Mutating a helical minibinder against CpaE

The starting design is a helical minibinder of 82 residues that lays its fourth helix against the strands and loops of the pilus assembly protein CpaE. Every structure here, and every effect on binding, is predicted by computation rather than measured.

The target, possibly one domain of the protein: MLSTDNALALEAAGLQWHPRPGDRFVVRSVDMGGEVFTISEMVVEAHEYETGTILGFNGTTEWALDSLELADALWLPREDQMRELLGGTFRSLARSTDGRYQVLVELPHGPERVFTAEDAADAYAEALLALVSAATSRTV

The starting binder: SVRREVEEFVDLYQRMARGEVSKEEVERKLREILEKYSNSEILSALKEIADERFGPGADEEMRQGILLFFYKVAKRWREANQ

The two are predicted to dock like this:
């Protein structure tokens, strides 16, 4: 599972979340723990308003008016989502004999790089962070 | 105890899901618990009870709904009392 620290780092680097069914998130509150939620068509819906995007929650028929503001949610991208975002820069995922995961990428105008972590999601996140940070630094 | 009161909240929530009690009644019960216990105490008990009754693989929609309901009520309560 992607660490909260890496999810925060990706967000701070400019990764944008467009909520869809199947996306995972945590609520930004120390008191709420690290409970992970999944968007579904039956429970959580994203609604866009001029003041921002609202996540609508419907665990019963009466919940349409109760919503979580998007700013209160932190996206936890899945491994497949991060691989898709890496796109053509992605080369391979490998697992070493010591059980750590290695994500190999080739960022534009640079040599191949390897990102290693105990969890494959964190290895992907470190690679994606490098990509997003490079893109942000090159533009304005 | 915190666990006993949180079990009462969960029971009321399930009755609300069946249309037997109002959302207001469930919110009021949770606010009473929030006056007595910290958010982390309540959440710890709530996760235990929800895992016992609704997870894993039993009723994930109910589990998520209860946890999000708690979050929203607790957030409103903190804003009103600060």
């Amino acid at each position: 599972m992607l660490s909260t620290d890496n999810a925060l780092a990706l967000e701070a680097a400019g990764l944008q979340w467009h909520p869809r069914p199947g996306d995972r998130f945590v609520v930004r509150s120390v008191d709420m723990g690290g409970e992970v939620f999944t968007i579904s068509e039956m429970v959580v819906e994203a609604h866009e308003y001029e003041t921002g995007t609202i996540l609508g929650f419907n665990g019963t028929t009466e919940w349409a008016l109760d919503s979580l503001e998007l700013a209160d949610a932190l996206w936890l991208p899945r491994e497949d989502q991060m691989r898709e975002l890496l796109g053509g820069t992605f080369r391979s995922l490998a697992r070493s004999t010591d059980g750590r995961y290695q994500v190999l990428v080739e960022l534009p105008h640079g040599p191949e790089r390897v990102f290693t972590a105990e969890d494959a999601a964190d290895a992907y996140a470190e690679a994606l962070l490098a990509l997003v940070s490079a893109a942000t630094s090159r533009t304005v | 105890s915190v666990r006993r009161e949180v079990e009462e909240f969960v029971d009321l929530y399930q009755r609300m899901a069946r249309g037997e009690v109002s959302k207001e009644e469930v919110e009021r019960k949770l606010r009473e618990i929030l006056e007595k216990y910290s958010n982390s105490e309540i959440l710890s008990a709530l996760k235990e009870i929800a895992d016992e009754r609704f997870g894993p693989g039993a009723d994930e929609e109910m589990r998520q709904g209860i946890l999000l309901f708690f979050y929203k009520v607790a957030k409103r309560w903190r804003e009103a009392n600060q």

On helix 4, binder Gln64, Leu67 and Leu68 gather around target Phe37, while binder Tyr71 and Lys75 reach target Asp72. Binder Lys47 and Arg63 form salt bridges with target Glu35, and binder Leu43 rests on target Met32. Helices 1 and 2 lean against target Trp63. Each step mutates the incumbent, the best binder design so far.

1. What happens with L68V, K75Q and R76I? Binder Leu68 touches target Phe37, Lys75 pairs with target Asp72, and Arg76 has no regular partner. The variant scores below the incumbent, and the prediction cannot place it reliably. Shortening a hydrophobic contact while removing a charge pair may be the cause.

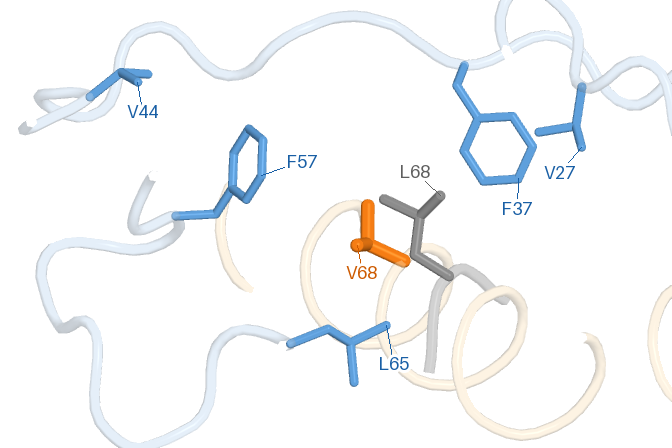
L68V near target Val27, Phe37 and Phe57, with the old side chain gray, the new one orange and target residues blue. Throughout, dashed lines are the polar contacts of just the one model drawn; the text follows the consensus of the predictions, so the two can differ.

2. How do A17S and L67Y fare? Binder Ala17 makes no lasting contact, while Leu67 lies against target Glu35 and Phe37. Predicted affinity falls, and no dependable binding position emerges. Tyrosine may fit poorly where leucine sits, though the serine could also matter.

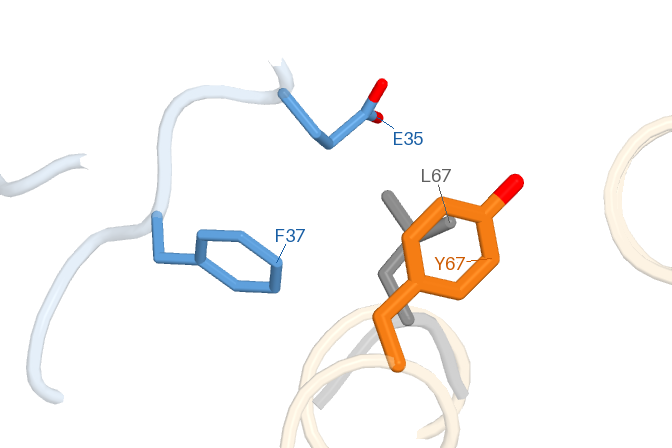
L67Y beside target Glu35 and Phe37.

3. What about Q64L, L67S and K72S? Binder Gln64 and Leu67 both touch target Phe37, and Gln64 and Lys72 hydrogen-bond to the target backbone at Thr38 and Ser67, respectively. This design comes out behind in the prediction, its placement uncertain. Leucine's side chain cannot make glutamine's hydrogen bond, and serine offers little hydrophobic surface, so several losses probably add up.

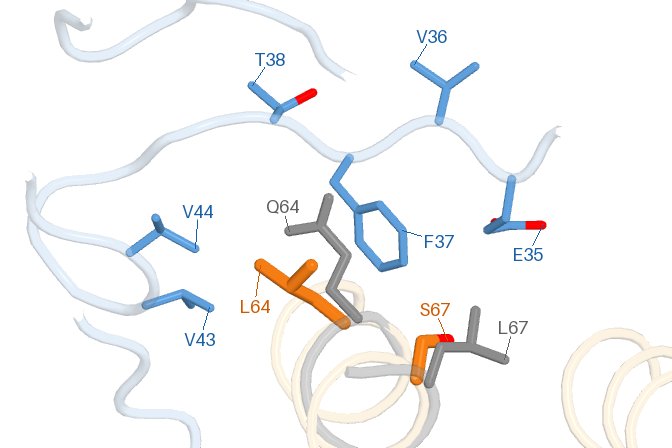
Q64L and L67S, overlaid on the earlier design's pose, with target Glu35, Phe37 and Thr38.

4. Where do K23R, R63P and Q64K lead? Binder Lys23 rests on target Trp63, Arg63 pairs with target Glu35, and Gln64 holds target Phe37 and Thr38. The result is expected to be a weaker binder, and it has no trustworthy modelled position. Proline removes a charge and tends to disrupt helices, which could unsettle this part of helix 4.

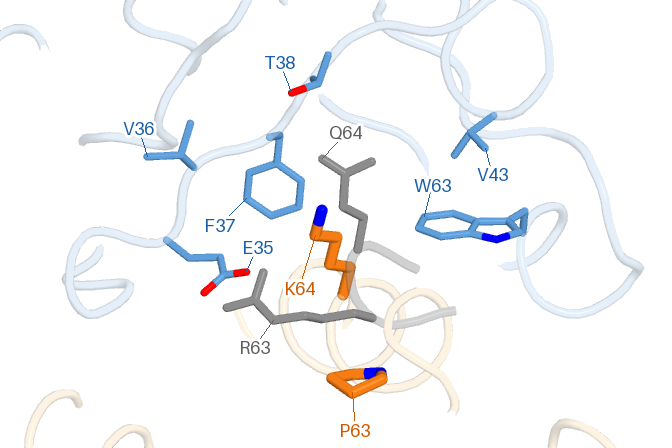
Q64K and R63P near target Glu35, Phe37 and Thr38.

5. What would you expect from E61Y, L68V and F69N? Binder Glu61 grazes target Asn58 and Gly59, Phe69 brushes target Trp63, and Leu68 sits on target Phe37. The combination is predicted to impair binding, leaving the interface unresolved. L68V has now appeared in two losing steps, which casts suspicion on it without isolating it.

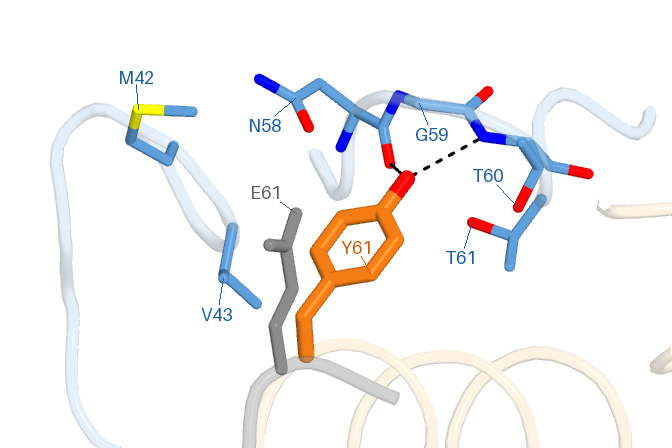
E61Y near target Val43, Asn58 and Gly59.

6. And N39H with R63N? Binder Asn39 only just reaches target Asp31, whereas Arg63 has its salt bridge to target Glu35. The pair scores below the incumbent. No reliable complex is available to inspect, but asparagine cannot preserve that charge pair, a plausible cost shared with step 4.

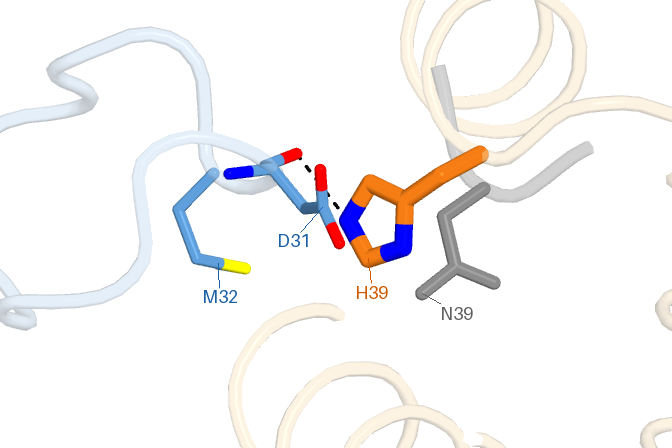
N39H beside target Asp31 and Met32.

7. What do E61M and F69W do? Binder Glu61 skims target Asn58 and Gly59, and Phe69 skims target Trp63. Predicted binding is about unchanged, so the starting design remains the incumbent. The methionine now meets target Val43 and the tryptophan target Leu65, yet these added contacts bring no evident advantage.

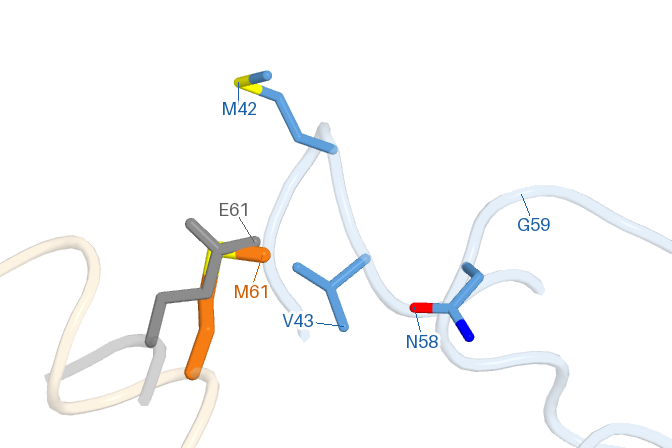
E61M near target Met42, Val43 and Asn58.

8. How about K23E, L34F and N39H? Binder Lys23 lies on target Trp63, Leu34 has no stable target contact, and Asn39 grazes target Asp31. The variant comes out far ahead in the prediction, and all three mutations are carried forward. The binder shifts, with His39 settling against target Asp31 and hydrogen-bonding to its backbone. Binder Glu23 only brushes target Leu65, and Phe34 finds no partner. Elsewhere, binder Lys47 gains hydrogen bonds to the backbone of target Met32 and Gly33, and Leu67 reaches target Met32, while Lys72 stops resting on target Ser67. A firmer hold on the target's Asp31 to Gly33 loop may explain the gain, though no single mutation can claim it.

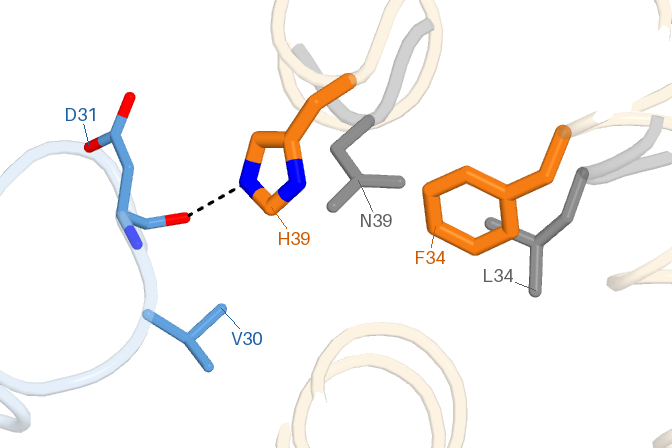
N39H and L34F, shown with target Val30 and Asp31.

9. What follows from E41Q and Y71A? Binder Glu41 has no steady partner, while Tyr71 touches target Val27, Val30, Met32, Leu68 and Asp72, hydrogen-bonding to the last. Predicted affinity rises, and this pair joins the incumbent. Binder Gln41 remains unengaged, and Ala71 keeps only target Met32. But the binder moves, bringing its Leu68 onto target Phe25 and its Lys75 against target Asp72. Perhaps the small side chain lets helix 4 seat its other residues better.

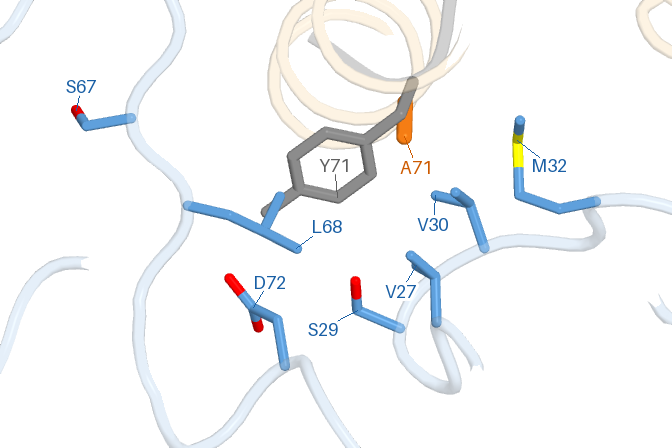
Y71A among target Val27, Val30, Met32, Leu68 and Asp72.

10. What is the effect of L43K and L68I? Binder Leu43 covers target Met32, and Leu68 now contacts target Phe25, Phe37 and Phe57. The design is expected to be a far weaker binder, and its position cannot be assigned with confidence. Lysine brings charge to a hydrophobic contact, and isoleucine branches closer to the backbone than leucine does. Either could spoil the fit.

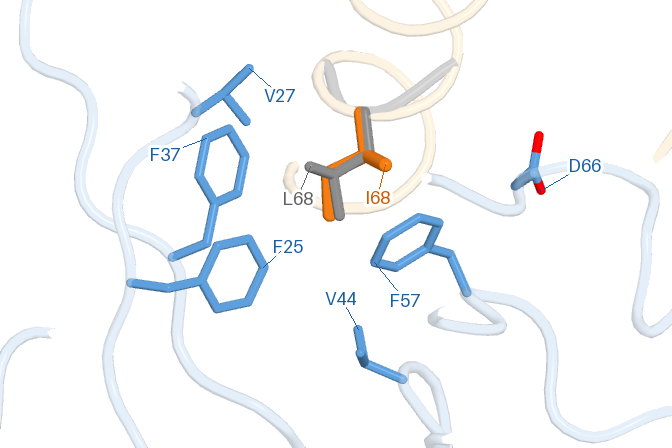
L68I, overlaid on the earlier design's pose, with target Phe25, Phe37 and Phe57.

11. What if E23K restores the original lysine, alongside E61D? Binder Glu23 has no regular contact in the incumbent, and Glu61 touches target Val43. The two designs score about level, and the incumbent stays. Binder Lys23 forms a salt bridge with target Asp66 and His39 gains target Val30, while Asp61 merely grazes target Ser40. Gains and losses may cancel, or neither position may matter much.

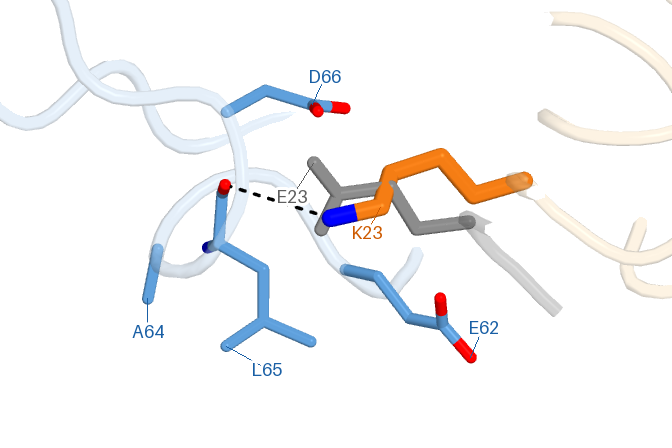
E23K near target Leu65 and Asp66.

12. How do E61R, L68R and A74S compare? Binder Glu61 touches target Val43, Leu68 sits among the target's phenylalanines, and Ala74 brushes target Val30. Predicted affinity falls. In a shifted complex, binder Arg68 keeps target Phe37 and pairs with target Asp66, but leaves Phe25 and Phe57. Binder Arg61 meets target Glu62, and both Ser74 and His39 meet target Val30. The new salt bridge probably does not repay the lost hydrophobic packing.

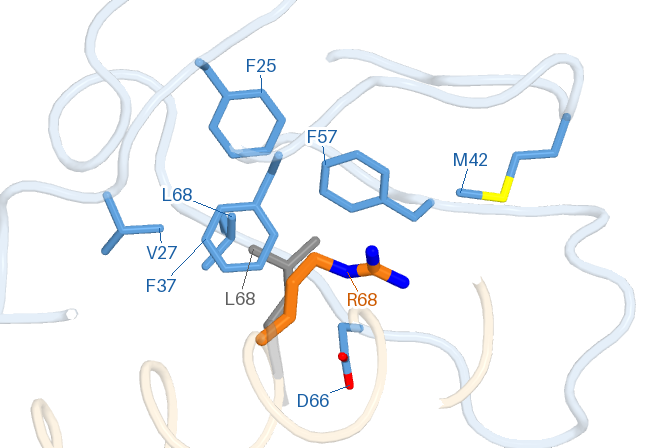
L68R with target Phe25, Phe37, Phe57 and Asp66.

13. What comes of A74V with K75Y? Binder Ala74 lies at the edge of target Val30, and Lys75 bridges to target Glu69 and Asp72. The variant comes out behind in the prediction. The binder repositions, with Val74 against target Val30 and Tyr75 against target Ser29. Those contacts seem a poor exchange for a positive charge beside acidic side chains.

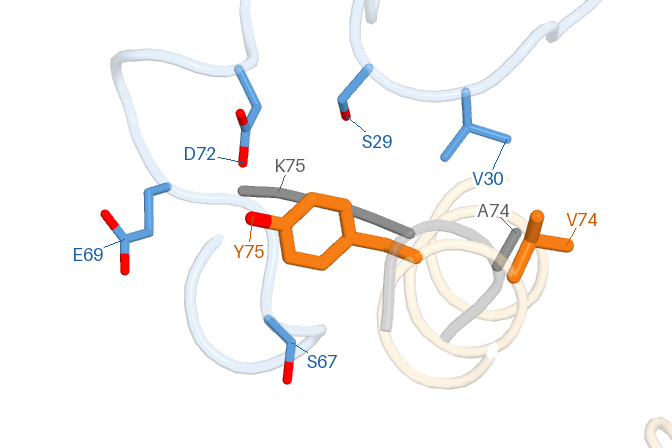
K75Y and A74V with target Ser29, Val30, Glu69 and Asp72.

14. Which way do E61K and A71L move the prediction? Binder Glu61 rests on target Val43, and Ala71 on target Met32. The design scores below the incumbent. Binder Leu71 touches target Val27, Val30, Met32 and Phe57, Lys61 meets target Met42, and Arg76 pairs with target Asp66. Yet the accompanying shift separates binder Leu67 from target Met32, binder Leu68 from target Phe25, and binder Lys75 from target Glu69. As step 9 suggests, bulk at position 71 may win contacts at its neighbours' expense.

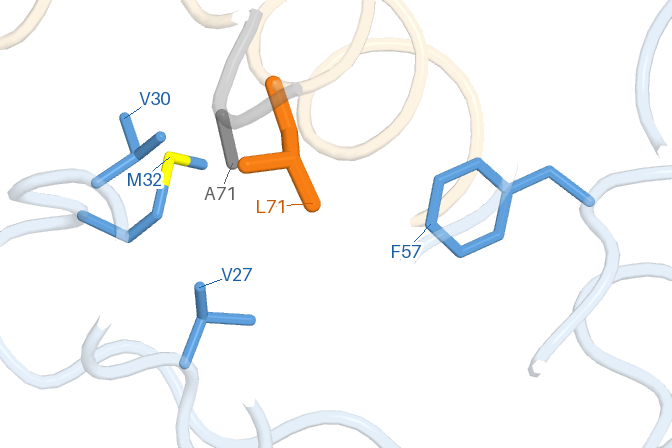
A71L among target Val27, Val30, Met32 and Phe57.

15. What do you make of L67K, F69N and K72L? Binder Leu67 spans target Met32, Glu35 and Phe37, Phe69 has no lasting contact, and Lys72 touches target Asp66. Predicted affinity falls sharply. In the altered arrangement, binder Lys67 pairs with target Glu35 but loses Met32, while Asn69 meets target Ala64 and Leu72 meets target Ser67 and Leu68. The salt bridges from binder Lys47 to target Glu35 and from binder Lys75 to target Glu69 disappear. The new lysine may simply displace an existing charge partner while sacrificing hydrophobic contact.

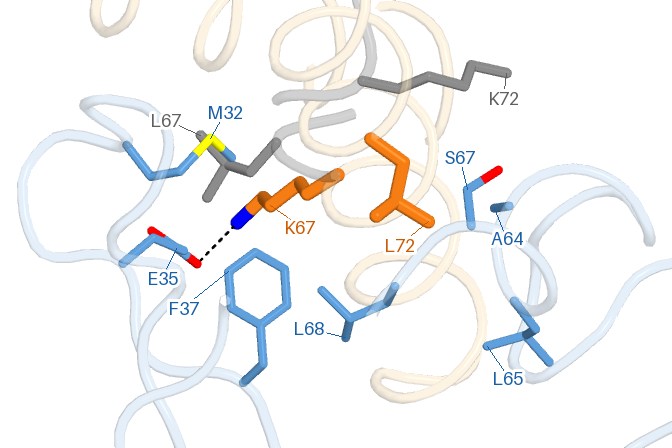
L67K and K72L with target Met32, Glu35, Phe37, Ser67 and Leu68.

16. And Y13T with K72V? Binder Tyr13 no longer holds the target steadily, and Lys72 lies against target Asp66. Expected binding stays about the same, and neither mutation is kept. Binder Thr13 stays unengaged, while Val72 contacts target Trp63, Ser67 and Leu68. As the binder shifts, its Glu23 and Phe69 reach target Trp63 and its Gln64 bonds to the backbone of target Val36, but its Lys75 loses target Glu69. The trade appears roughly even.

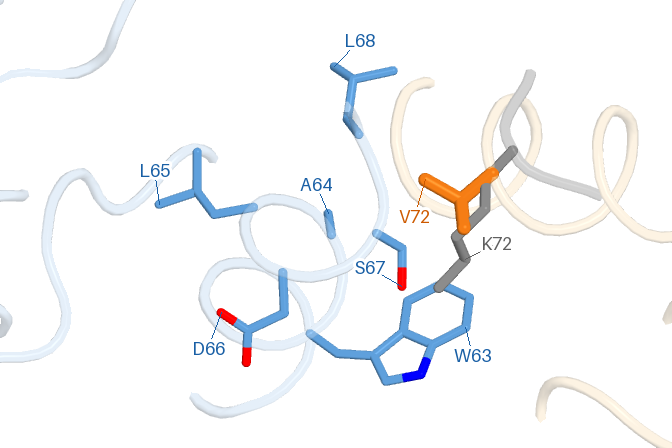
K72V near target Trp63, Asp66, Ser67 and Leu68.

17. How do Q64Y and K75L turn out? Binder Gln64 touches target Phe37 and bonds to the backbone of target Thr38, while Lys75 pairs with target Glu69 and Asp72. The mutations are predicted to impair binding greatly. With the binder displaced, Tyr64 lies on target Phe37 and Thr38, Leu75 on target Ser29, Val30 and Asp72, and Ala71 gains target Val27. The hydrogen bond and salt bridges are gone, and extra packing apparently cannot replace them.

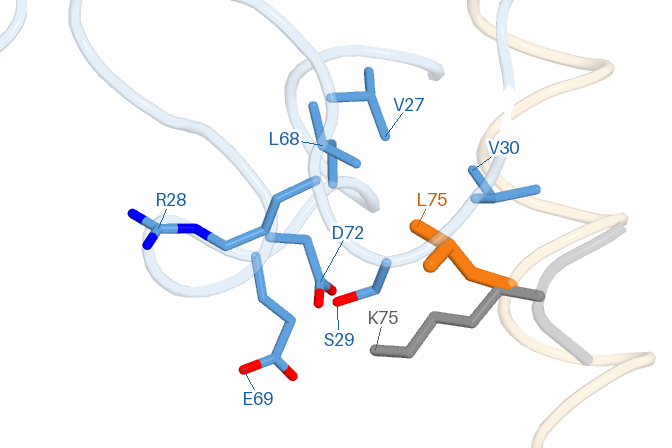
K75L with target Ser29, Val30, Glu69 and Asp72.

18. What happens when L68R comes with A74Q? Binder Leu68 contacts target Phe25, Phe37 and Phe57, and Ala74 skims target Val30. The variant is expected to be a weaker binder. Binder Arg68 touches target Phe37, Phe57 and Leu68 and pairs with target Asp66, but misses Phe25. Binder Gln74 meets target Val30, and Lys72 bonds to the backbone of target Ala64. As in step 12, a charged side chain seems less suited than leucine to this aromatic patch, although position 74 changes both times too.

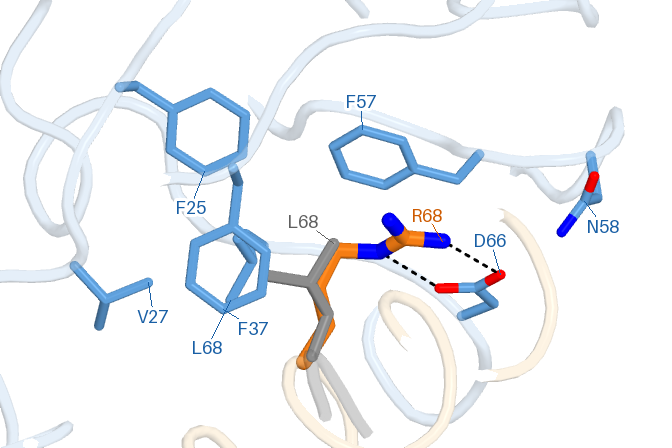
L68R among target Phe25, Phe37, Phe57, Asp66 and Leu68.

The best design overall is the incumbent from step 9. It carries K23E, L34F, N39H, E41Q and Y71A, comes out far ahead of the start in the prediction, and has a confidently modelled interface.

Its sequence: SVRREVEEFVDLYQRMARGEVSEEEVERKLREIFEKYSHSQILSALKEIADERFGPGADEEMRQGILLFFAKVAKRWREANQ

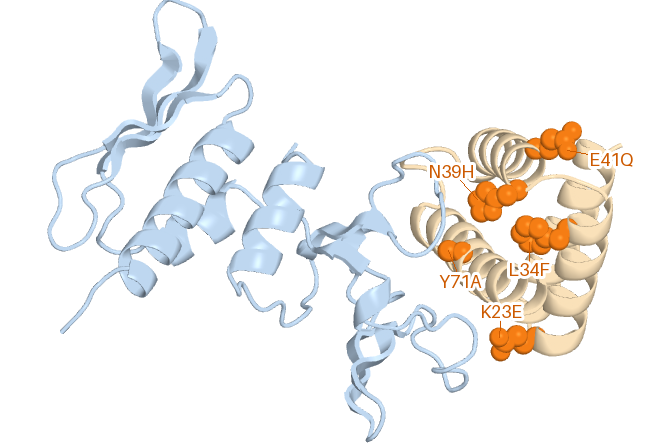
The final complex, with the target pale blue, the binder pale orange and side chains that differ from the start as orange spheres.

So what does CpaE want from a binder? The predictions favor a hydrophobic centre carried mainly by helix 4. Binder Leu68 meets target Phe25, Phe37 and Phe57, while binder Leu43, Leu67, Phe70 and a small Ala71 surround target Met32. Around that centre they favor specific polar partners: binder His39, Gln64 and Arg78 hydrogen-bond to the target backbone at Asp31, Thr38 and Ser29, respectively. Positive side chains at binder positions 47 and 63 face target Glu35, and another at 75 faces target Glu69 and Asp72. Binder positions 13, 23, 61, 69 and 72 tolerate at least some substitutions.

The predictions disfavor charge or altered shape at binder leucines 67 and 68, lysine at 43, bulk at 71, and giving up the polar contacts at 63, 64 and 75. Because the mutations always come in groups, each preference is an inference. Across them, preserving a well-matched interaction tends to fare better than simply touching more of the target.